The target is a BrnT family toxin from Thiotrichales, with this sequence: MKFEWDEAKSLLNLEKHKVSFELAEYLFNDSMLVAIDNRVDYGEMRYIAYSMYDGSLFNIVYTKRSGNIRIISMRKANEREKTKYQAAIKRY

The starting antibody Fv, numbered sequentially along each chain, is: VH: QVQLVQSGAEVKKPGASVKVSCKASGYTFTSRGIHWVRQAPGQGLEWMGYIDPKNGEAKYNEKFRGKATMTSDTSASTAYMELSSLRSDDTAVYYCARRDLFYQAAPYWGQGTTVTVSS VL: DIVMTQSPSTLSASVGDRVTITCKASQDIYNFLAWYQQKPGKAPKLLISDATTLQSGVPSRFSGSGSGTEFTLTISSLQPDDFATYFCQQGYIRPFTFGQGTKLEIK

This is the structural model for those sequences.
Amino acid sequence: MKFEWDEAKSLLNLEKHKVSFELAEYLFNDSMLVAIDNRVDYGEMRYIAYSMYDGSLFNIVYTKRSGNIRIISMRKANEREKTKYQAAIKRY
Amino acid sequence: QVQLVQSGAEVKKPGASVKVSCKASGYTFTSRGIHWVRQAPGQGLEWMGYIDPKNGEAKYNEKFRGKATMTSDTSASTAYMELSSLRSDDTAVYYCARRDLFYQAAPYWGQGTTVTVSS
Amino acid sequence: DIVMTQSPSTLSASVGDRVTITCKASQDIYNFLAWYQQKPGKAPKLLISDATTLQSGVPSRFSGSGSGTEFTLTISSLQPDDFATYFCQQGYIRPFTFGQGTKLEIK
Repeated sequence: MKFEWDEAKSLLNLEKHKVSFELAEYLFNDSMLVAIDNRVDYGEMRYIAYSMYDGSLFNIVYTKRSGNIRIISMRKANEREKTKYQAAIKRY
Repeated sequence: QVQLVQSGAEVKKPGASVKVSCKASGYTFTSRGIHWVRQAPGQGLEWMGYIDPKNGEAKYNEKFRGKATMTSDTSASTAYMELSSLRSDDTAVYYCARRDLFYQAAPYWGQGTTVTVSS
Repeated sequence: DIVMTQSPSTLSASVGDRVTITCKASQDIYNFLAWYQQKPGKAPKLLISDATTLQSGVPSRFSGSGSGTEFTLTISSLQPDDFATYFCQQGYIRPFTFGQGTKLEIK
């Protein structure tokens, strides 16, 4: 599995959210829960995923391009998201 | 190339246990979980659960909780599934598979291990 | 658990026919659907992921469509090599349940 991103967007994401897109290799693991991001018509399929790394839950928005995972945004999850995630993984 | 090779067929009596192995090669073993799928004779496929070899955590389909125990040995690049207190209705072919998050499906499967439980 | 229901259970068709197999989910699974082909004594083979994405090495006569709760696998011109059982599987929420299978018999 290979990752790609716009380097300028990665730097902006790091400044805004204190999260580097380079965490992708650790976040894309079997604990990940994935849904479709249909908040807006993006002209392509976008995914919202939640995954644990180093004791924190992360929200990842990504798309699939030419066999690669393209990272769009990455941030720590809020408390509501953490509660939903914990309930989901306990059930399965 | 990614390859999953399972242990050979087993014949067991009711009440015994069996441990099926799945040896992985062609990729970094700890990078992906190994999933287990059951197929009883003449029946469809049932997802049983998976083991994450990076941290040793297993997640189970509730139907198989207490029946199956999934583990791994990272030094041997091998996943295991143990079935306890075998009954005749545990007779099935058991597959290991590597699910891939890019596909959100399993592109790689072991050849299957037939477990037969008979008195 | 998400129930996946395939239809038909058994399908008989001739070489060259267009064949359609349907898979219905008990709740919205978006595009998280895979199709597998299984021949006797063999492990399942992944044909289609994300409902519509054909896997490398799979003949172009296979195609997938649908989203949400209803999905189809289509073989545009049936070949002798297509005799097999076909399974759908949802990959959205654990447990990742399979449909009960469709046995395709070639006349």

All structures and binding changes here are computed predictions, and none has been checked by experiment.

The first round combines heavy-chain F102L + light-chain F96Y and ranks about the same as the start. In CDR-H3, leucine keeps the backbone hydrogen bond to target K64 and still meets G67, but gives up the ring's packing against K64, N68 and I69. Neither residue at light-chain 96 holds a steady contact. Heavy-chain L101 now reaches target M32 and light-chain N31 hydrogen-bonds to target Y47, which may compensate. The start remains the parent sequence, which changes only when a round ranks better.

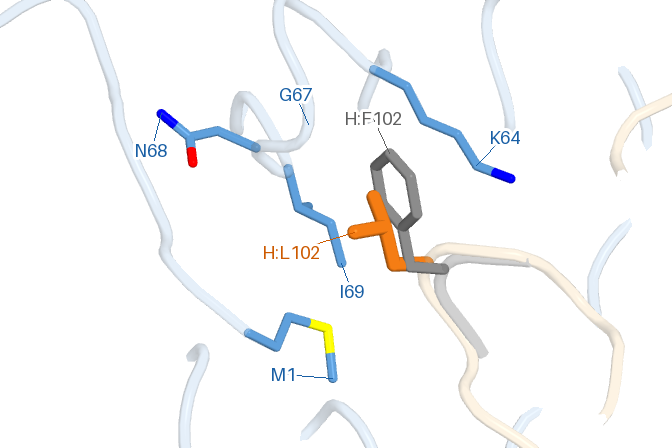
Heavy-chain F102L, old side chain gray and new orange, with target M1, K64, G67, N68 and I69 in blue. The close-ups each come from a single predicted structure, whose polar contacts are dashed; the text counts only contacts that most of the models share.

Light-chain N31Y, in CDR-L1, ranks far worse. The asparagine rests against target M45, whereas with tyrosine the complex cannot be placed reliably. The ring may be too large for this spot.

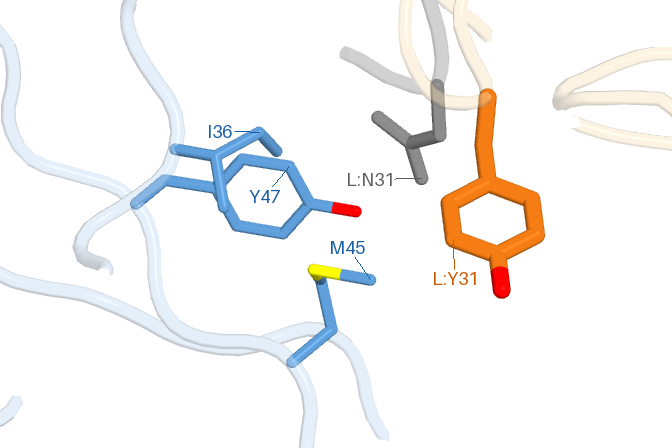
Light-chain N31Y beside target I36, M45 and Y47.

With heavy-chain R32W, in CDR-H1, the design ranks worse. Arginine only grazes target M1, F28 and D30, so there is little direct interaction to lose. The tryptophan model is too uncertain to interpret, though a broad, rigid ring may be harder to accommodate than a flexible chain.

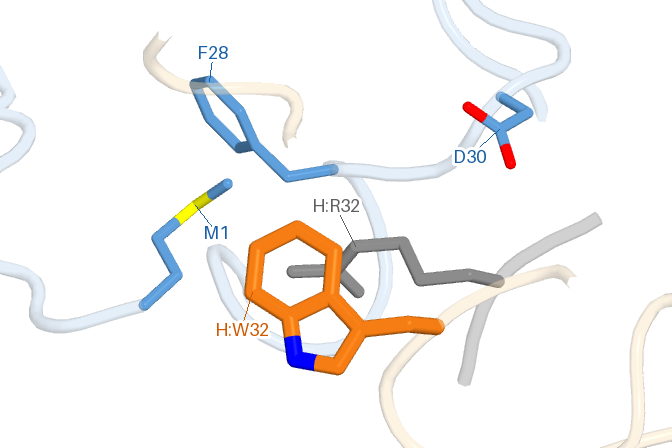
Heavy-chain R32W near target M1, F28 and D30.

The CDR-H3 pair heavy-chain F102S + Q104Y ranks far worse. Serine removes the ring that lies against target K64, G67, N68 and I69, while tyrosine adds bulk where glutamine just brushes target V34, Y47, Y62 and K64. No dependable binding geometry emerges, and either replacement could be responsible.

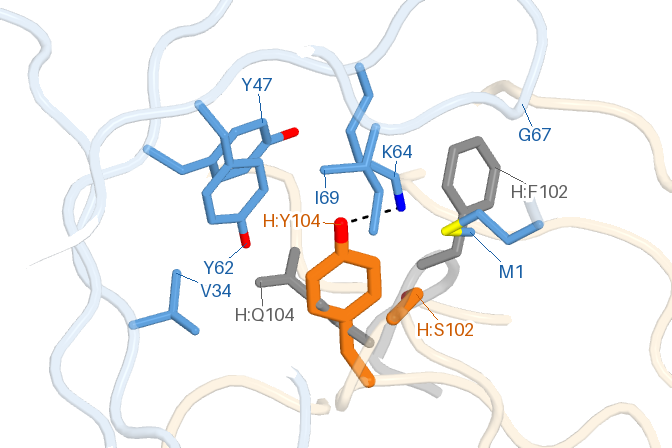
Heavy-chain F102S + Q104Y among target V34, Y47, Y62, K64, G67 and I69.

Light-chain I93L + F96Y, both in CDR-L3, ranks far better and becomes the parent sequence. Leucine leans on target Y92 as isoleucine does, and the new tyrosine comes just within reach of target D30. The larger differences lie in the heavy chain: H35 gains a hydrogen bond to target D30, K59 bonds to the backbone of target I89 and Y92, and Y50 loses its bond to the D30 backbone. This suggests that the interface settles differently as a whole. Neither replacement is tested alone, so the credit belongs to the pair.

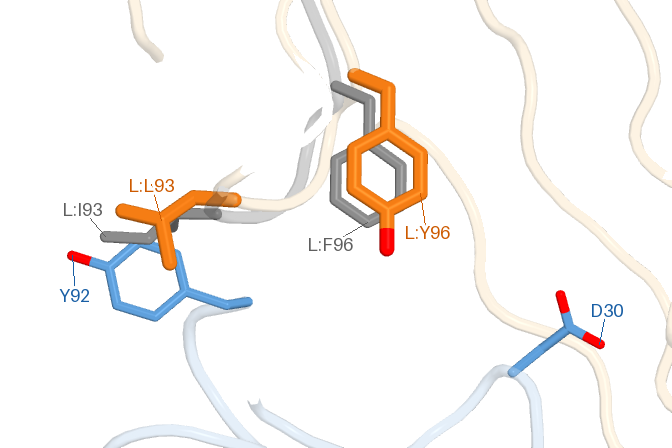
Light-chain I93L + F96Y with target D30 and Y92.

Next, light-chain R94P, in the same loop, ranks better and is carried forward. Arginine hydrogen-bonds to the backbone of target D30, S31 and Y92. Proline cannot, but it stays against Y92 and adds a nonpolar contact with target L33. Light-chain L93 also reaches L33, and light-chain Y30 meets target A35. In the heavy chain, Y50 regains its bond, while K59 loses its backbone bonds and L101 leaves target M1. Hydrophobic packing and a stiffer loop plausibly outweigh those losses.

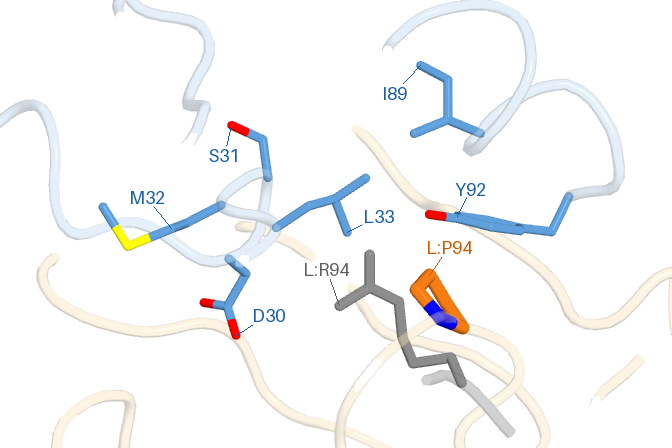
Light-chain R94P alongside target D30, S31, L33 and Y92.

Heavy-chain D100F, in CDR-H3, ranks far worse. The aspartate hardly reaches target M1, so its contacts do not explain why the phenylalanine variant has no trustworthy pose. Perhaps it helps shape the loop carrying heavy-chain L101 and F102.

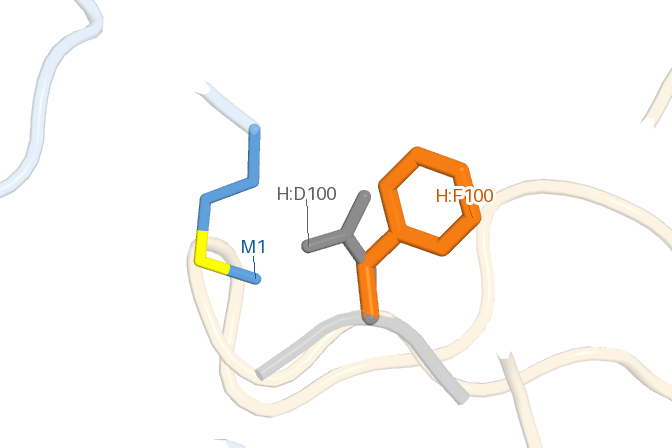
Heavy-chain D100F next to target M1.

The replacement light-chain N31Q ranks worse. In the current parent sequence, this CDR-L1 asparagine sits against target I36; glutamine, though longer, only skims I36 and M45. Light-chain P95 picks up target Y92, but light-chain P94 comes away from target L33. Since the amide is conserved, length seems to be the difficulty.

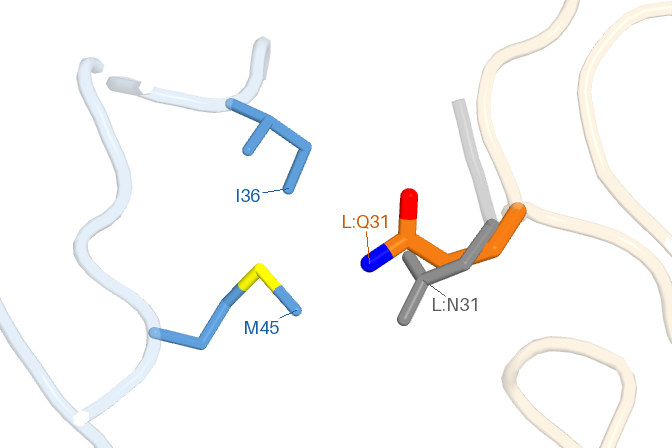
Light-chain N31Q with target I36 and M45.

Reversing a CDR-H1 charge with heavy-chain R32E leaves the ranking essentially unchanged. The arginine by now hydrogen-bonds to the backbone of target F28, while glutamate merely grazes target M1. Heavy-chain D52 gains packing and a hydrogen bond with target D30, the latter to its backbone, at the price of bringing like charges together. These effects may cancel, and arginine stays.

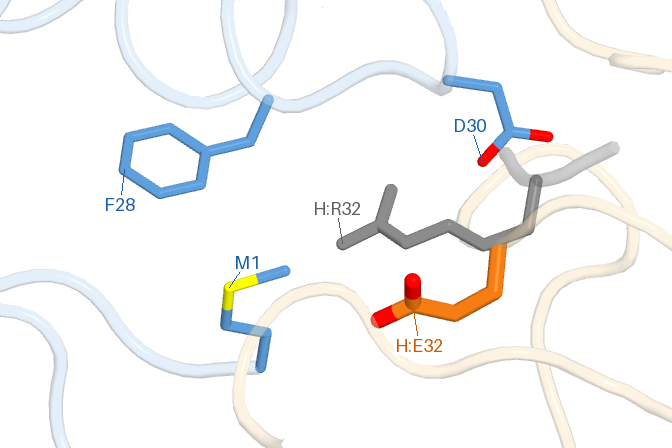
Heavy-chain R32E beside target M1, F28 and D30.

Together, heavy-chain D100N + light-chain P94N rank far worse. The first removes a CDR-H3 charge that has little contact with the target, and the second puts a polar amide where proline meets target L33 and Y92. The resulting complex is too uncertain to read, and the two effects cannot be separated.

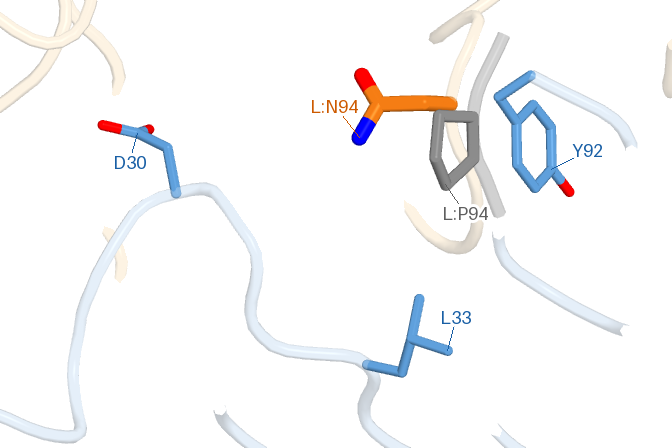
Light-chain P94N near target D30, L33 and Y92.

On its own, light-chain P94F ranks far worse. Phenylalanine lies against target Y92 and makes a backbone hydrogen bond to it, but misses target L33. Light-chain L93 also loses L33, and light-chain Y30 loses target A35. The packing that arrives with proline thus leaves with it, suggesting that its shape matters more than hydrophobicity alone.

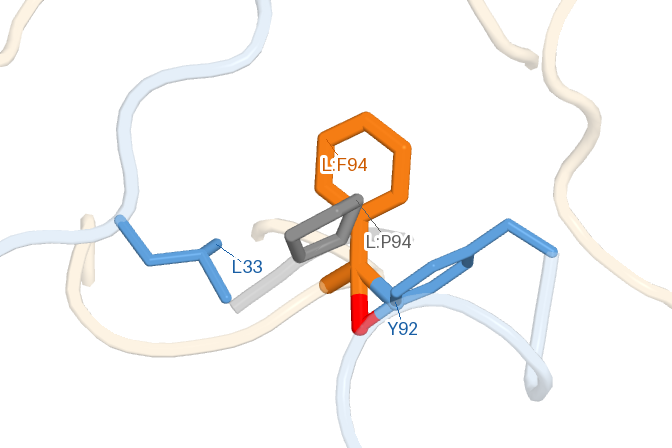
Light-chain P94F with target L33 and Y92.

The round with light-chain Y92F + P94V ranks far worse. The antibody's own Y92, in CDR-L3, rests on target V34 and here loses its hydroxyl. Valine is small and nonpolar, but lacks the backbone constraint of the proline that meets target L33 and Y92. Without a reliable model of the complex, either could be the cause.

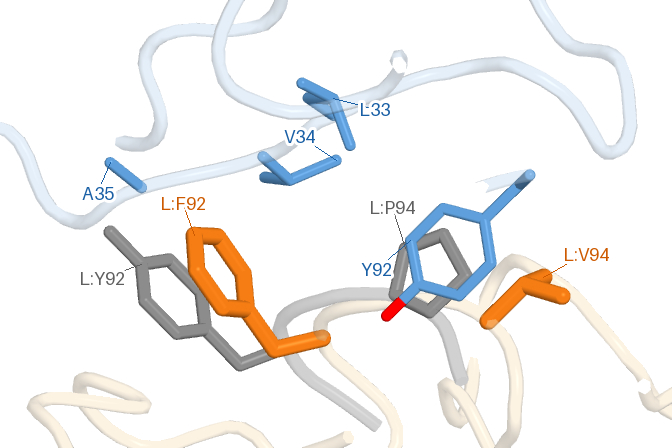
Light-chain Y92F + P94V among target L33, V34, A35 and Y92.

Heavy-chain A106I, in CDR-H3, ranks better and joins the parent sequence. Neither alanine nor isoleucine makes a lasting target contact, and heavy-chain Y50 loses its hydrogen bond to the target D30 backbone, so the contacts do not account for the gain. The larger, branched side chain might brace the loop from within the antibody.

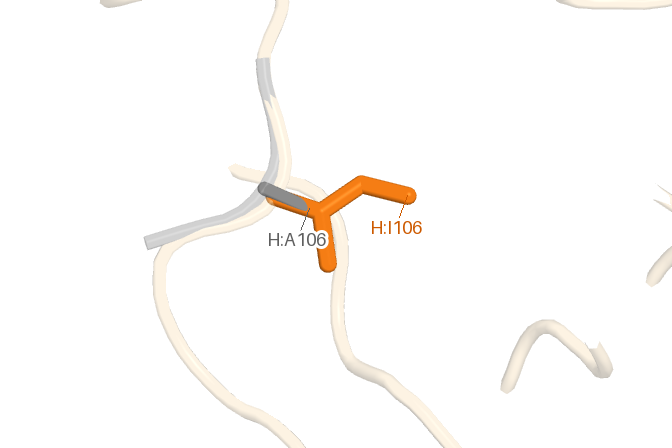
Heavy-chain A106I, with no target residue close enough to draw.

Heavy-chain F102Y ranks about level with the parent sequence. Tyrosine preserves the backbone bond to target K64 and the ring's packing on K64, G67, N68 and I69, and adds a hydrogen bond to the G67 backbone. That bond may only repay the cost of taking a hydroxyl out of water. Phenylalanine is retained.

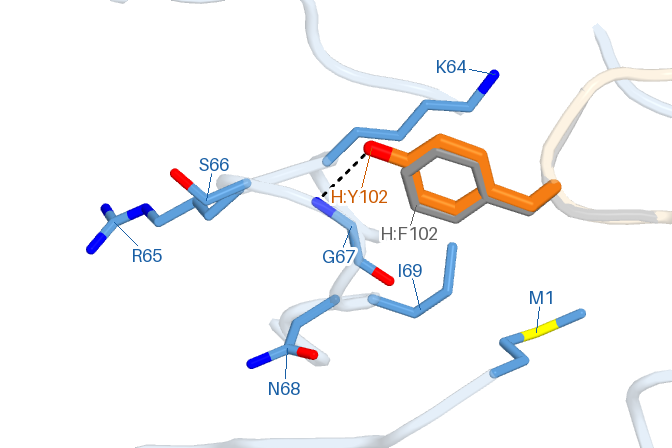
Heavy-chain F102Y beside target M1 and the stretch from K64 to I69.

With heavy-chain R32H + light-chain P94R, the design ranks far worse. Histidine loses the CDR-H1 bond to the target F28 backbone and scarcely reaches D30. The restored CDR-L3 arginine bonds to the target D30 backbone and touches Y92, but not L33. Heavy-chain W47 and K59 also leave target Y92, and light-chain Y30 leaves target A35. This fits a preference for proline, although histidine may contribute.

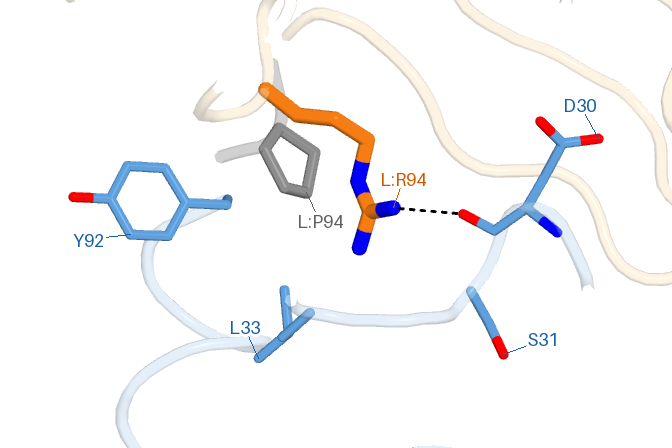
Light-chain P94R alongside target D30, S31, L33 and Y92.

Light-chain F32V, in CDR-L1, ranks far worse. The phenylalanine spreads across target V34, A35, I36 and Y47, a largely hydrophobic strand surface. Valine retains only a glancing touch on I36, and heavy-chain W47 loses target Y92. Valine is presumably too short to cover this patch.

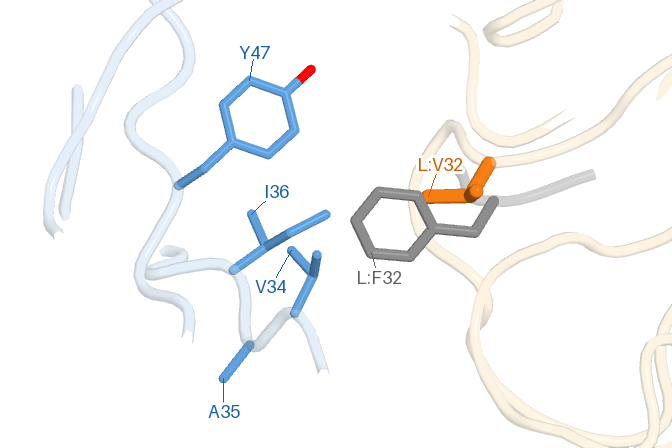
Light-chain F32V facing target V34, A35, I36 and Y47.

The combination heavy-chain L101T + light-chain Y30I ranks far worse. Locally, little is lost: threonine in CDR-H3 keeps target F28 and N29 and adds a bond to the F28 backbone, while isoleucine in CDR-L1 keeps target A35 and I36 and adds M45. Heavy-chain F102 also gains target M1. However, light-chain F32 loses target A35 and I36, and heavy-chain W47 loses target Y92. These indirect losses may dominate, though neither replacement can be singled out.

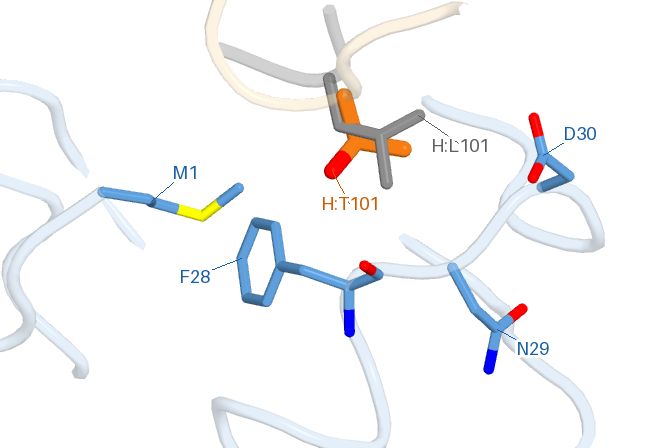
Heavy-chain L101T with target M1, F28, N29 and D30.

Light-chain N31D ranks far worse. At this stage the CDR-L1 asparagine only brushes target I36 and M45, and aspartate does much the same, also skimming Y47. The contacts explain little, but a negative charge may be costly beside this mostly nonpolar surface.

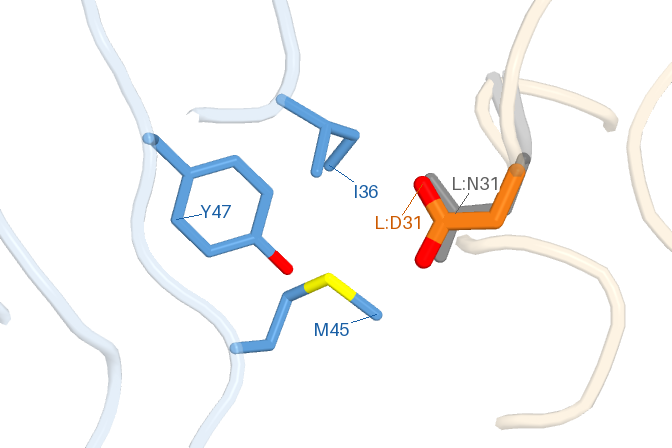
Light-chain N31D near target I36, M45 and Y47.

The best design overall carries heavy-chain A106I and light-chain I93L + R94P + F96Y. It ranks far better than the start, and its interface is predicted with confidence. Its sequence is: VH: QVQLVQSGAEVKKPGASVKVSCKASGYTFTSRGIHWVRQAPGQGLEWMGYIDPKNGEAKYNEKFRGKATMTSDTSASTAYMELSSLRSDDTAVYYCARRDLFYQAIPYWGQGTTVTVSS VL: DIVMTQSPSTLSASVGDRVTITCKASQDIYNFLAWYQQKPGKAPKLLISDATTLQSGVPSRFSGSGSGTEFTLTISSLQPDDFATYFCQQGYLPPYTFGQGTKLEIK

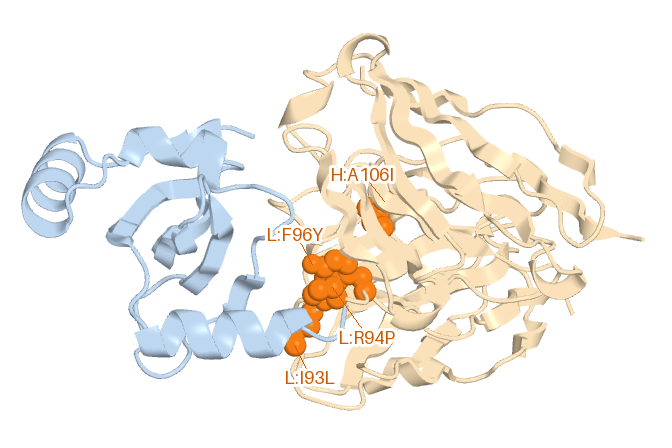
The whole final complex, target pale blue and antibody pale orange, with side chains that differ from the start as orange spheres.

The predictions favor a binder that covers the target's strand from L33 to I36 with well-fitted nonpolar side chains. That means an aromatic ring at light-chain 32, which also reaches target Y47, supported by light-chain Y30 on target A35 and I36. It also means light-chain L93, introduced together with Y96, on target L33, and proline at light-chain 94 spanning target L33 and Y92. Heavy-chain W47 and K59 lie against the same target Y92, and heavy-chain R65 bonds to its backbone.

The target's loops call for mixed chemistry. Target D30 takes hydrogen bonds from heavy-chain H35 and the G33 backbone, with heavy-chain Y50 alongside. Heavy-chain R32 bonds to the target F28 backbone, though glutamate is tolerated, and heavy-chain L101 covers target F28 and N29. Target K64 forms a salt bridge with light-chain D50 and bonds to the backbone of heavy-chain 102, where phenylalanine and tyrosine serve about equally.

The models disfavor shrinking light-chain F32, replacing light-chain P94, enlarging or acidifying light-chain N31, and putting bulky aromatics at heavy-chain 32 or 100. They prefer isoleucine to alanine at heavy-chain 106, away from direct contact, and an added hydrogen bond does not by itself improve predicted binding.